The target is a SnoaL-like domain-containing protein from Actinomycetes.

Target sequence: MTVEDLTLLRYYAAVDANDYTAALALVSPDIEFSIVLPDRTIRGSDRDGISDYLNGRGEANRRHTPLRTGRDGDLEFVYGAVIENDTVTTGHFLAAARIDTDGRLAGYQVVFEPQPVLLPKETDGE

Starting nanobody, numbered sequentially along the chain: EVQLVESGGGVVQPGGSLRLSCVASRILFSGYTMAWYRQTPGNQRDWLATILADGSTYYADSVKGRFTVSRDNAKNTVYLQMNSLRPEDTALYYCRDSVYDYWGQGTLVTVSS

Structure prediction before any mutation:
């Protein structure tokens, strides 16, 4: 299984494409989740909560660019950059998700922070 | 709830200058990335400039060298200094919070002789 095969990465690709139908297809109906932003935490215990979050944000030119990934059993991990307008890194996210036997996100935690930047700057390839 | 209020728009001659302000309330402003956009009728909003929490700035090519974004965290305010204005800069100008995707109501800039 490759990095492209992580469910979290497919979820973010769908979110970044503003294809929320595809994104929600990767989410368990009974997902438990926490989304931590600089001064607000959004929590829920079903897929409708994820749907409300995604639809409440509206469309944006935003990408979740993975920088480091990992898997340990049914847990997936992603540390990545949030890129807006093709060029602006607005901050970084750290996500973990438990994948159920149907291949869906059943537990999901993400933290977004504008700072600190954990990895050295890339001089090329950004 | 977060509110973003733009001001400073108006009518100006080509070649003139304006400074727009955006005041944010009910957020920890110093930790936020703030951006300016503009929109003409029937078109999508165009990104113009972004200022990060650490003060780093980024600009769209169409305004680079003419527009300057800055912030005053003590006043919860982000500014857009617009110089060498052209008729094509006529638009409704918005500020935006890139963390929570809040938008202001906009301030109108008209550049005409």
């Amino acid at each position: 299984m490759t990095v492209e095969d992580l469910t979290l990465l497919r979820y973010y690709a769908a979110v970044d494409a503003n294809d929320y139908t595809a994104a929600l297809a990767l989410v368990s109906p009974d997902i438990e989740f926490s989304i931590v932003l600089p001064d607000r935490t959004i929590r829920g215990s079903d897929r409708d909560g994820i749907s409300d979050y995604l639809n409440g944000r509206g469309e944006a030119n935003r990408r979740h660019t993975p920088l480091r990934t990992g898997r340990d059993g049914d847990l997936e991990f992603v540390y990545g950059a949030v890129i807006e307008n093709d060029t602006v890194t607005t901050g970084h996210f750290l996500a973990a998700a438990r994948i159920d036997t149907d291949g869906r996100l059943a537990g999901y935690q993400v933290v977004f922070e504008p700072q600190p930047v954990l990895l050295p700057k890339e001089t090329d390839g950004e | 709830e977060v509110q973003l209020v733009e001001s400073g728009g108006g009518v100006v001659q080509p070649g003139g200058s304006l400074r727009l302000s955006c005041v944010a309330s009910r957020i920890l402003f110093s930790g936020y990335t703030m951006a300016w956009y503009r929109q003409t009728p029937g078109n999508q909003r165009d990104w113009l400039a972004t200022i990060l929490a650490d003060g780093s700035t980024y600009y769209a090519d169409s305004v680079k060298g003419r527009f300057t974004v800055s912030r005053d965290n003590a006043k919860n305010t982000v500014y857009l200094q617009m110089n060498s204005l052209r008729p094509e800069d006529t638009a409704l100008y918005y500020c935006r919070d890139s963390v929570y995707d809040y938008w202001g109501q906009g301030t109108l800039v008209t550049v005409s002789s």

All structures and binding outcomes here are computed predictions, and none comes from an assay.

The first step makes Leu52→Phe/Tyr58→Arg in the nanobody. Leu52, in CDR2, only grazes target Val88, Thr89 and Thr90, while Tyr58 packs against Val88. The pair is predicted to be damaging, and the starting sequence remains the working design. The variant cannot be placed reliably on the target. Added bulk or a charge beside nonpolar Val88 could be responsible.

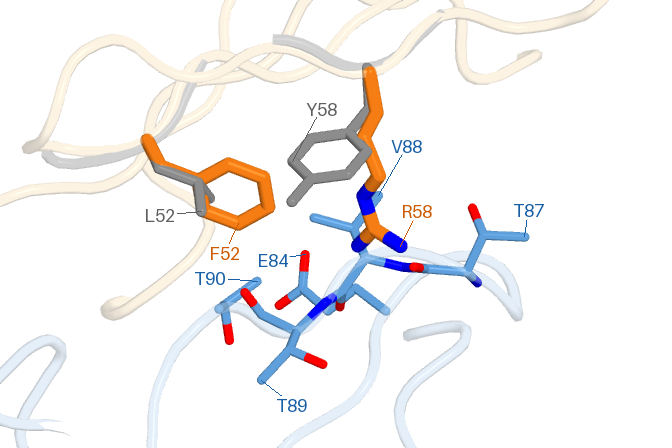
Leu52→Phe/Tyr58→Arg is overlaid on the earlier pose near target Val88, Thr89 and Thr90, with old side chains gray, new ones orange and target residues blue. Each close-up shows one of several predicted models, with close polar atoms joined by dashes; a bond that most other predictions lack is treated as absent in the text.

Next comes Tyr32→His/Tyr58→His. Tyr32, in CDR1, hydrogen-bonds to target Asp39 and rests against it, and Tyr58 lies on target Val88. The calculation favors the pair, which becomes the working design. His32 keeps the hydrogen bond and His58 the packing. Smaller rings apparently suffice, but no new contact explains the gain.

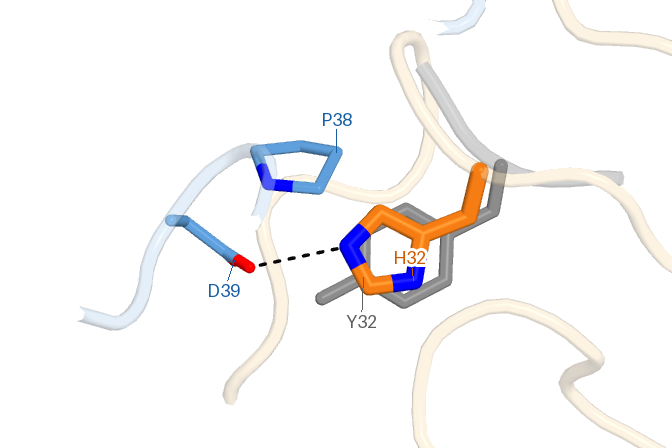
Tyr32→His is shown with target Pro38 and Asp39.

Ala53→Val alters a CDR2 residue that hardly reaches target Pro114. It is predicted to be advantageous and is carried forward. Valine now packs on the proline, probably because its added methyl groups bridge the gap to that nonpolar ring. In CDR3, Ser98 gains a backbone hydrogen bond to target Arg62, while Tyr100 loses one to the backbone of target Asp39.

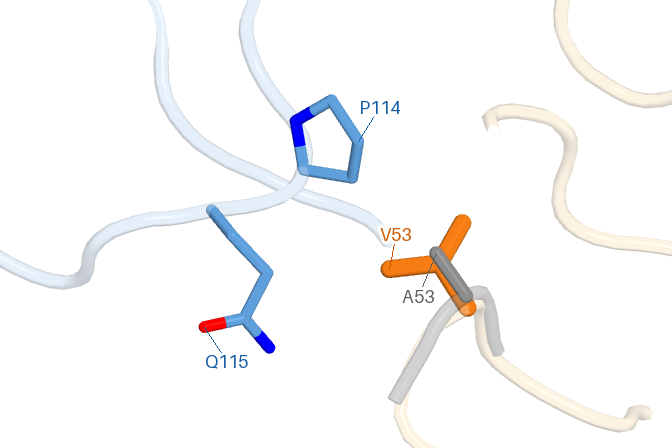
Ala53→Val is shown with target Pro114 and Gln115.

Val53→Ile lengthens the same side chain on target Pro114. The mutation is predicted to be tolerated, with essentially no change, so valine stays. Isoleucine also reaches target Gln115, but valine may already cover the useful nonpolar surface.

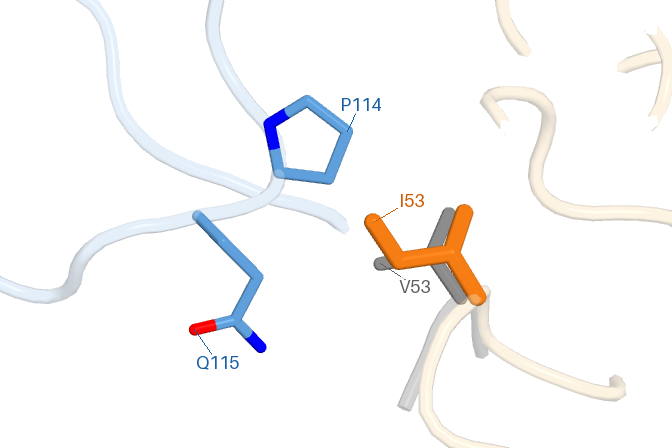
Val53→Ile is shown with target Pro114 and Gln115.

Thr33→Asn/Ser98→Asp spans CDR1 and CDR3. Thr33 packs on target Thr90, and Ser98 hydrogen-bonds to target Glu84 and, through its backbone, to Arg62. The calculation strongly disfavors the pair, and it is dropped. Asn33 bonds to the Thr90 backbone, but Asp98 loses both of serine's bonds. A carboxylate facing Glu84 is a plausible cause, though the mutations are not separated.

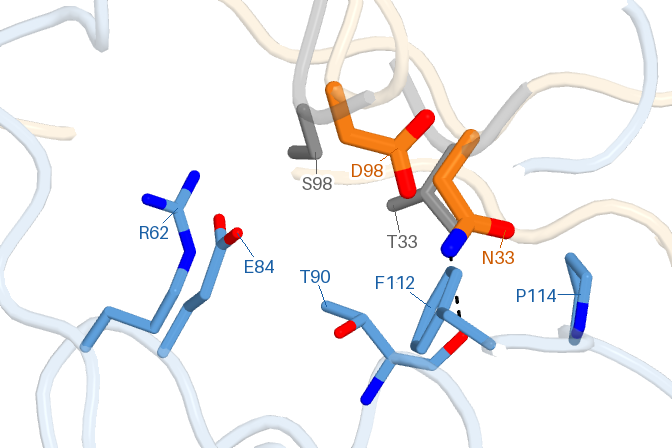
Thr33→Asn/Ser98→Asp is shown with target Arg62, Glu84 and Thr90.

Thr33→His/Ser98→Glu revisits those partners of target Thr90, Glu84 and Arg62. Predicted to be severely damaging, it is also discarded. No dependable pose emerges, so repulsion from Glu84 and crowding at Thr90 are only conjectures.

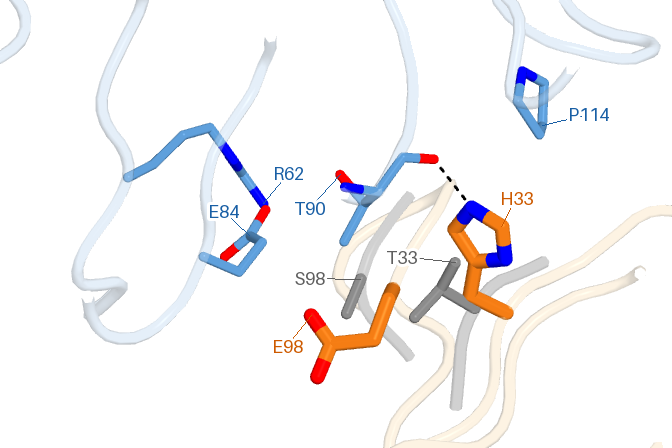
Thr33→His/Ser98→Glu is shown with target Arg62, Glu84 and Thr90.

In Thr50→Ser/Arg96→Tyr, the CDR2 threonine packs on target Val88, and the CDR3 arginine forms a salt bridge with target Glu84 while lying near the like-charged Arg62. The pair is disfavored by the calculation and left behind. Ser50, lacking a methyl group, nearly loses Val88. Tyr96 packs on target Ala60 and bonds to Arg62, and binder Arg45 pairs with target Glu59. These gains seem not to repay the lost packing and Glu84 bridge.

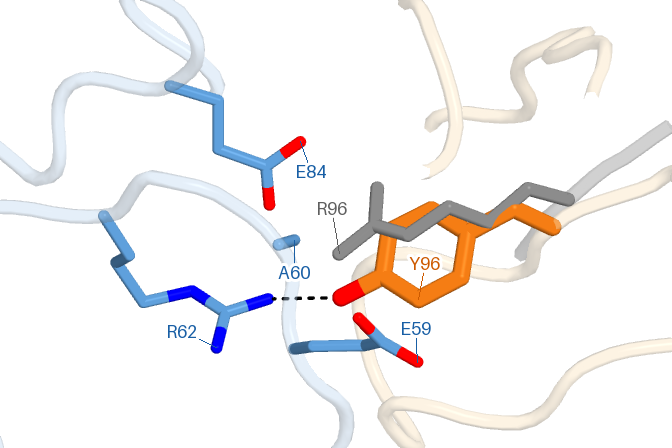
Arg96→Tyr is shown with target Glu59, Ala60, Arg62 and Glu84.

Arg96→Asn/Val99→Thr changes that bridging arginine along with a valine that rests on target Pro38 and bonds through its backbone to target Arg57. The prediction is that the pair is damaging, so the working design stands. Asn96 finds no lasting partner, and Thr99 keeps the packing but loses the bond. The missing salt bridge again may outweigh any relief from repulsion by target Arg62.

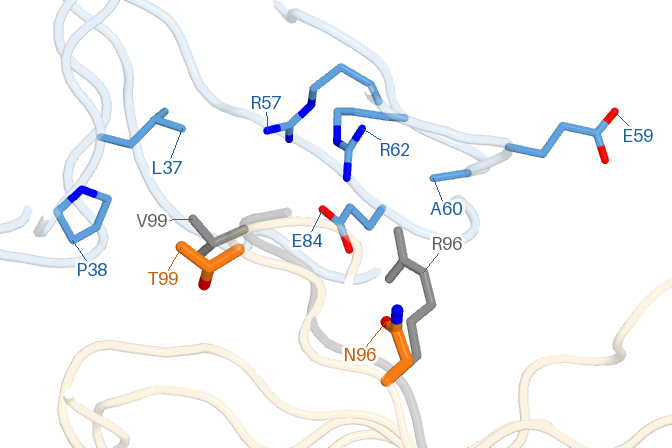
Arg96→Asn/Val99→Thr is shown with target Pro38, Arg57, Arg62 and Glu84.

Leu28→Asn/Gly31→Leu lies within CDR1. Leu28 packs on target Asp39 and bonds to it through its backbone, while Gly31 only skims target Pro38 and Pro114. The pair is predicted to be advantageous, and both mutations join the working design. Asn28 preserves the Asp39 contacts, and Leu31 now packs on Pro38. Covering another proline is a likely benefit, although Asn28 may contribute too.

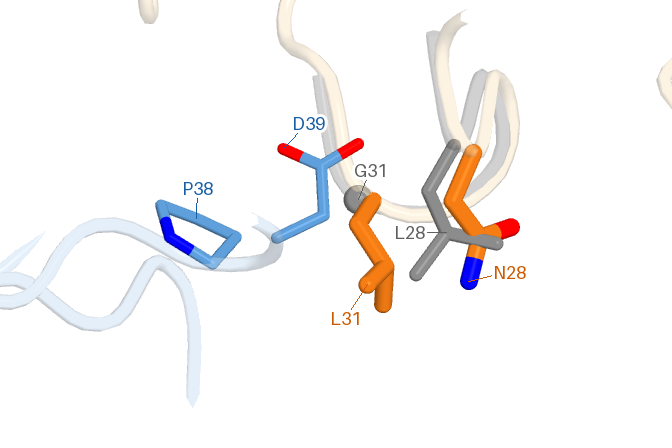
Leu28→Asn/Gly31→Leu is shown with target Pro38 and Asp39.

The following step is Thr50→Arg/Tyr100→Phe. Thr50 sits on target Val88. Tyr100 lies across target Leu37, Asp39 and Arg40, hydrogen-bonding to Asp39 and the Arg40 backbone. This pair is heavily disfavored by the calculation and is not kept. With no trustworthy pose, the cause could be the missing hydroxyl, a long charged side chain against Val88, or both.

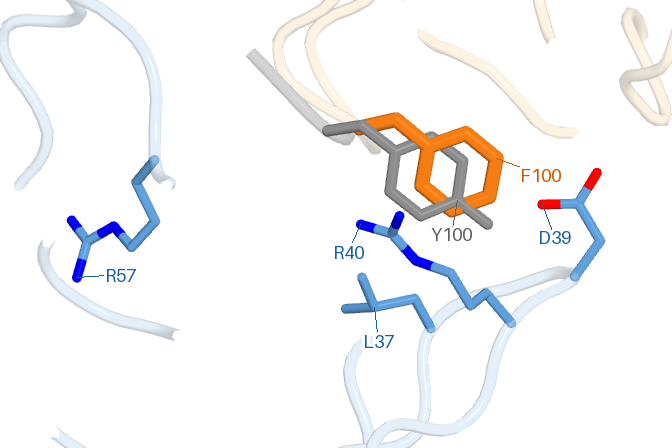
Tyr100→Phe is shown with target Leu37, Asp39 and Arg40.

Asp101→Glu extends a CDR3 acid that forms salt bridges with target Arg57 and Arg62, close to target Glu84. The mutation is predicted to be damaging, and aspartate remains. Glutamate keeps both bridges, yet Ser98 and Val99 lose backbone bonds to Arg62 and Arg57, respectively. The extra methylene probably displaces the arginines or the loop, so length appears to matter as well as charge.

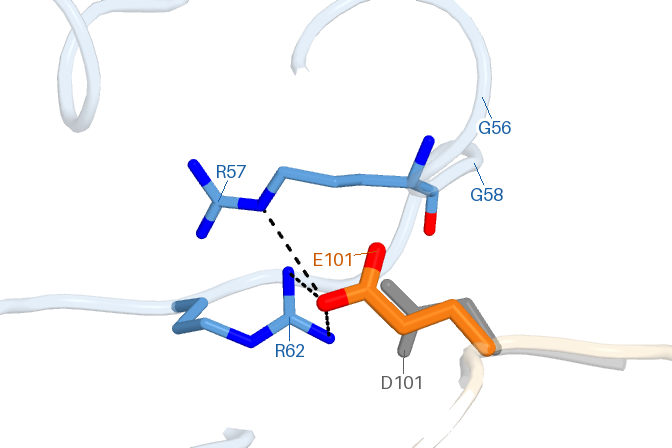
Asp101→Glu is shown with target Arg57 and Arg62.

Val53→Met/Ser98→Tyr enlarges two residues. Val53 now packs on target Pro114 and Gln115, and Ser98 bonds to target Glu84, Arg57 and Arg62. The calculation disfavors the pair, which is set aside. Met53 retains only Pro114. Tyr98 packs on Glu84 and target Thr90 and bonds to target Asn85, but Arg96 loses its salt bridge to Glu84. The ring may intrude on that charged cluster.

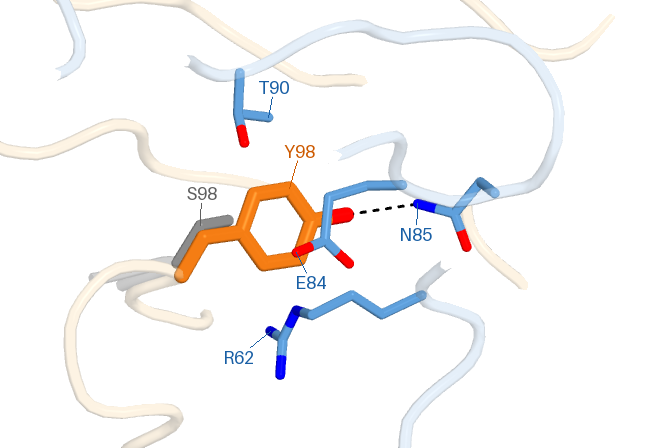
Ser98→Tyr is shown with target Arg62, Glu84, Asn85 and Thr90.

Ile27→Lys changes a CDR1 residue with only marginal contact to target Asp39. It is predicted to be highly damaging, so isoleucine stays. Lysine forms no salt bridge with Asp39, and neighboring Asn28 loses its backbone bond there. Ile27 may support the shape of the loop, though the contacts hardly explain so large an effect.

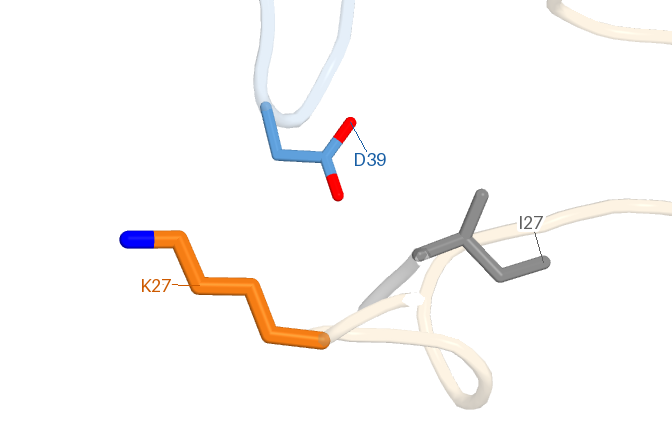
Ile27→Lys is shown with target Asp39.

Tyr100→Glu/Asp101→Glu replaces the ring spanning target Leu37, Asp39 and Arg40 and the acid bridging target Arg57 and Arg62. Strongly disfavored by the calculation, the pair goes no further. Glu100 gains a salt bridge to Arg40 but sits near negative Asp39, and the backbone bonds lost with Glu101 alone are lost again. The larger penalty suggests that Glu100 adds a cost of its own.

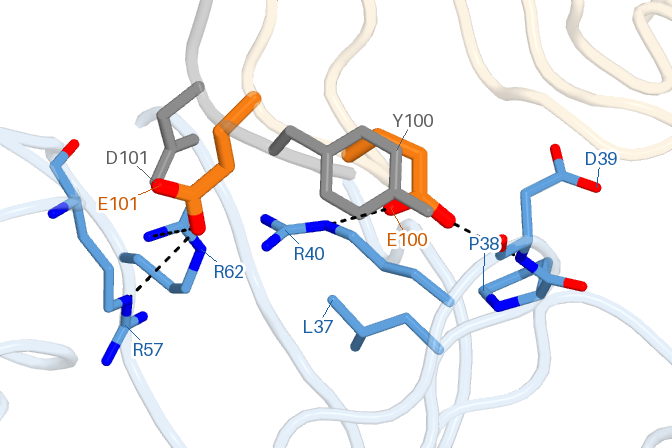
Tyr100→Glu/Asp101→Glu is shown with target Asp39, Arg40, Arg57 and Arg62.

Leu52→Ile reshapes the side chain that brushes target Val88, Thr89 and Thr90. The swap is predicted to be tolerated but neutral, and leucine is retained. Isoleucine packs on Val88, a contact apparently too minor to matter.

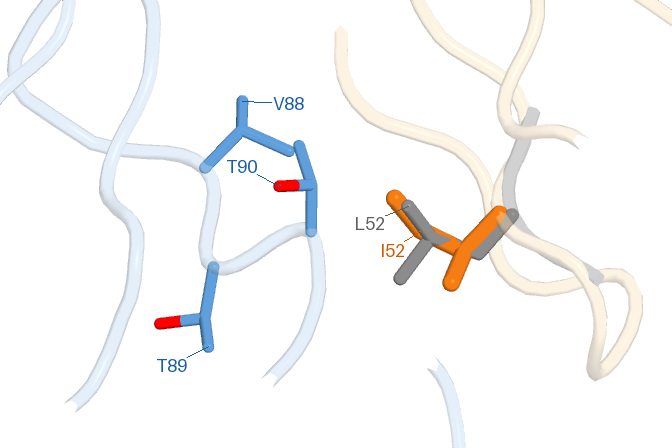
Leu52→Ile is shown with target Val88, Thr89 and Thr90.

Ile27→Asn/Ser98→Ala alters the isoleucine at the edge of target Asp39 and the serine bonded to target Glu84, Arg57 and Arg62. The pair is predicted to be very damaging and is not adopted. Of those bonds, Ala98 keeps only the one to Arg62. Binder Arg26 gains a salt bridge to Asp39, but Asn28 again loses its backbone bond. Both a disturbed CDR1 and the absent hydroxyl could contribute.

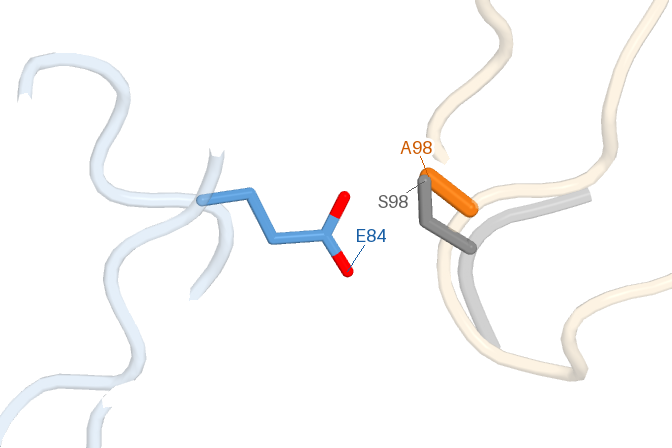
Ser98→Ala is shown with target Glu84.

Leu52→Met returns to the light contact with target Val88, Thr89 and Thr90. The calculation disfavors it, leaving the working design unchanged. Methionine packs on Thr90, so the contacts offer no clear explanation. A flexible, unbranched chain may fit less well than leucine or isoleucine.

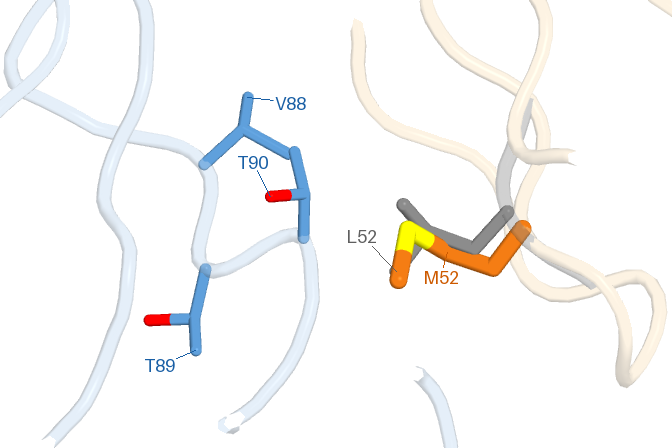
Leu52→Met is shown with target Val88, Thr89 and Thr90.

Asn28→Tyr/Tyr100→Arg changes two residues that touch target Asp39, with Tyr100 also covering target Leu37 and Arg40. A severely damaging effect is predicted, and neither mutation is kept. Tyr28 maintains its predecessor's contacts. Arg100 pairs with Asp39 but faces positive Arg40 and leaves Leu37, while Thr33 and Val99 also lose contacts. Adjacent opposite charges on the target probably make either charge awkward at position 100.

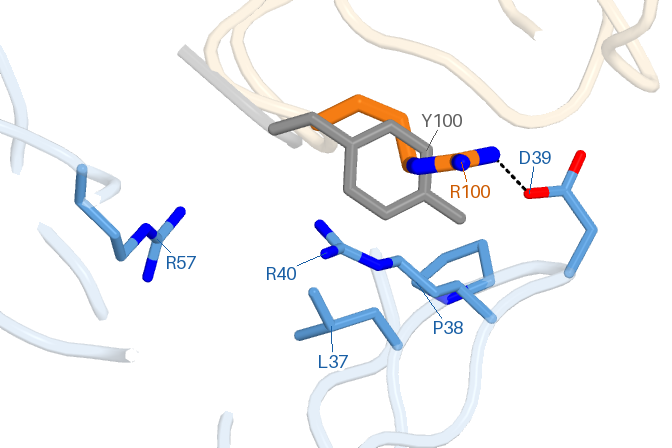
Tyr100→Arg is shown with target Leu37, Asp39 and Arg40.

The best design overall carries Leu28→Asn/Gly31→Leu/Tyr32→His/Ala53→Val/Tyr58→His. The calculation strongly favors it over the starting nanobody and models its interface with confidence.

Final sequence: EVQLVESGGGVVQPGGSLRLSCVASRINFSLHTMAWYRQTPGNQRDWLATILVDGSTHYADSVKGRFTVSRDNAKNTVYLQMNSLRPEDTALYYCRDSVYDYWGQGTLVTVSS

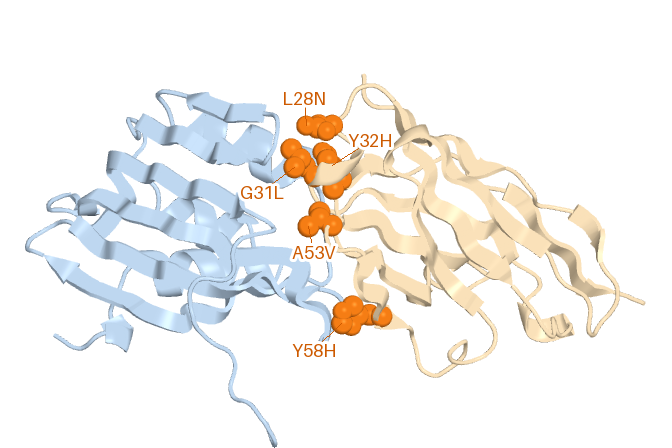
The final complex shows the target in pale blue and the binder in pale orange, with side chains that differ from the start as orange spheres.

Against this target, the predictions favor preserving CDR3 and refining the loops around it. Binder Arg96 and Ser98 offer a positive charge and a small hydroxyl to target Glu84. A short acid, Asp101, bridges target Arg57 and Arg62, Val99 rests on Pro38, and the neutral, hydrogen-bonding ring of Tyr100 spans Leu37, Asp39 and Arg40. Support for Arg96, Ser98, Val99 and Tyr100 comes from paired mutations, so their individual weights are uncertain.

Around this core, the favored design places moderate nonpolar side chains on the target's prolines, Leu31 on Pro38 and Val53 on Pro114. Binder Asn28 and His32 hydrogen-bond to target Asp39, and Thr33 packs on Thr90. Trp47, Thr50 and His58 cover target Val88, while Tyr37 bonds to Asn85. The predictions argue against polar replacements for Ile27, methionine at 52, a longer acid at 101 and, less directly, acids or bulk at 98, charges at 100 and arginine beside target Val88. An added contact does not by itself improve predicted binding, especially when existing backbone hydrogen bonds are lost.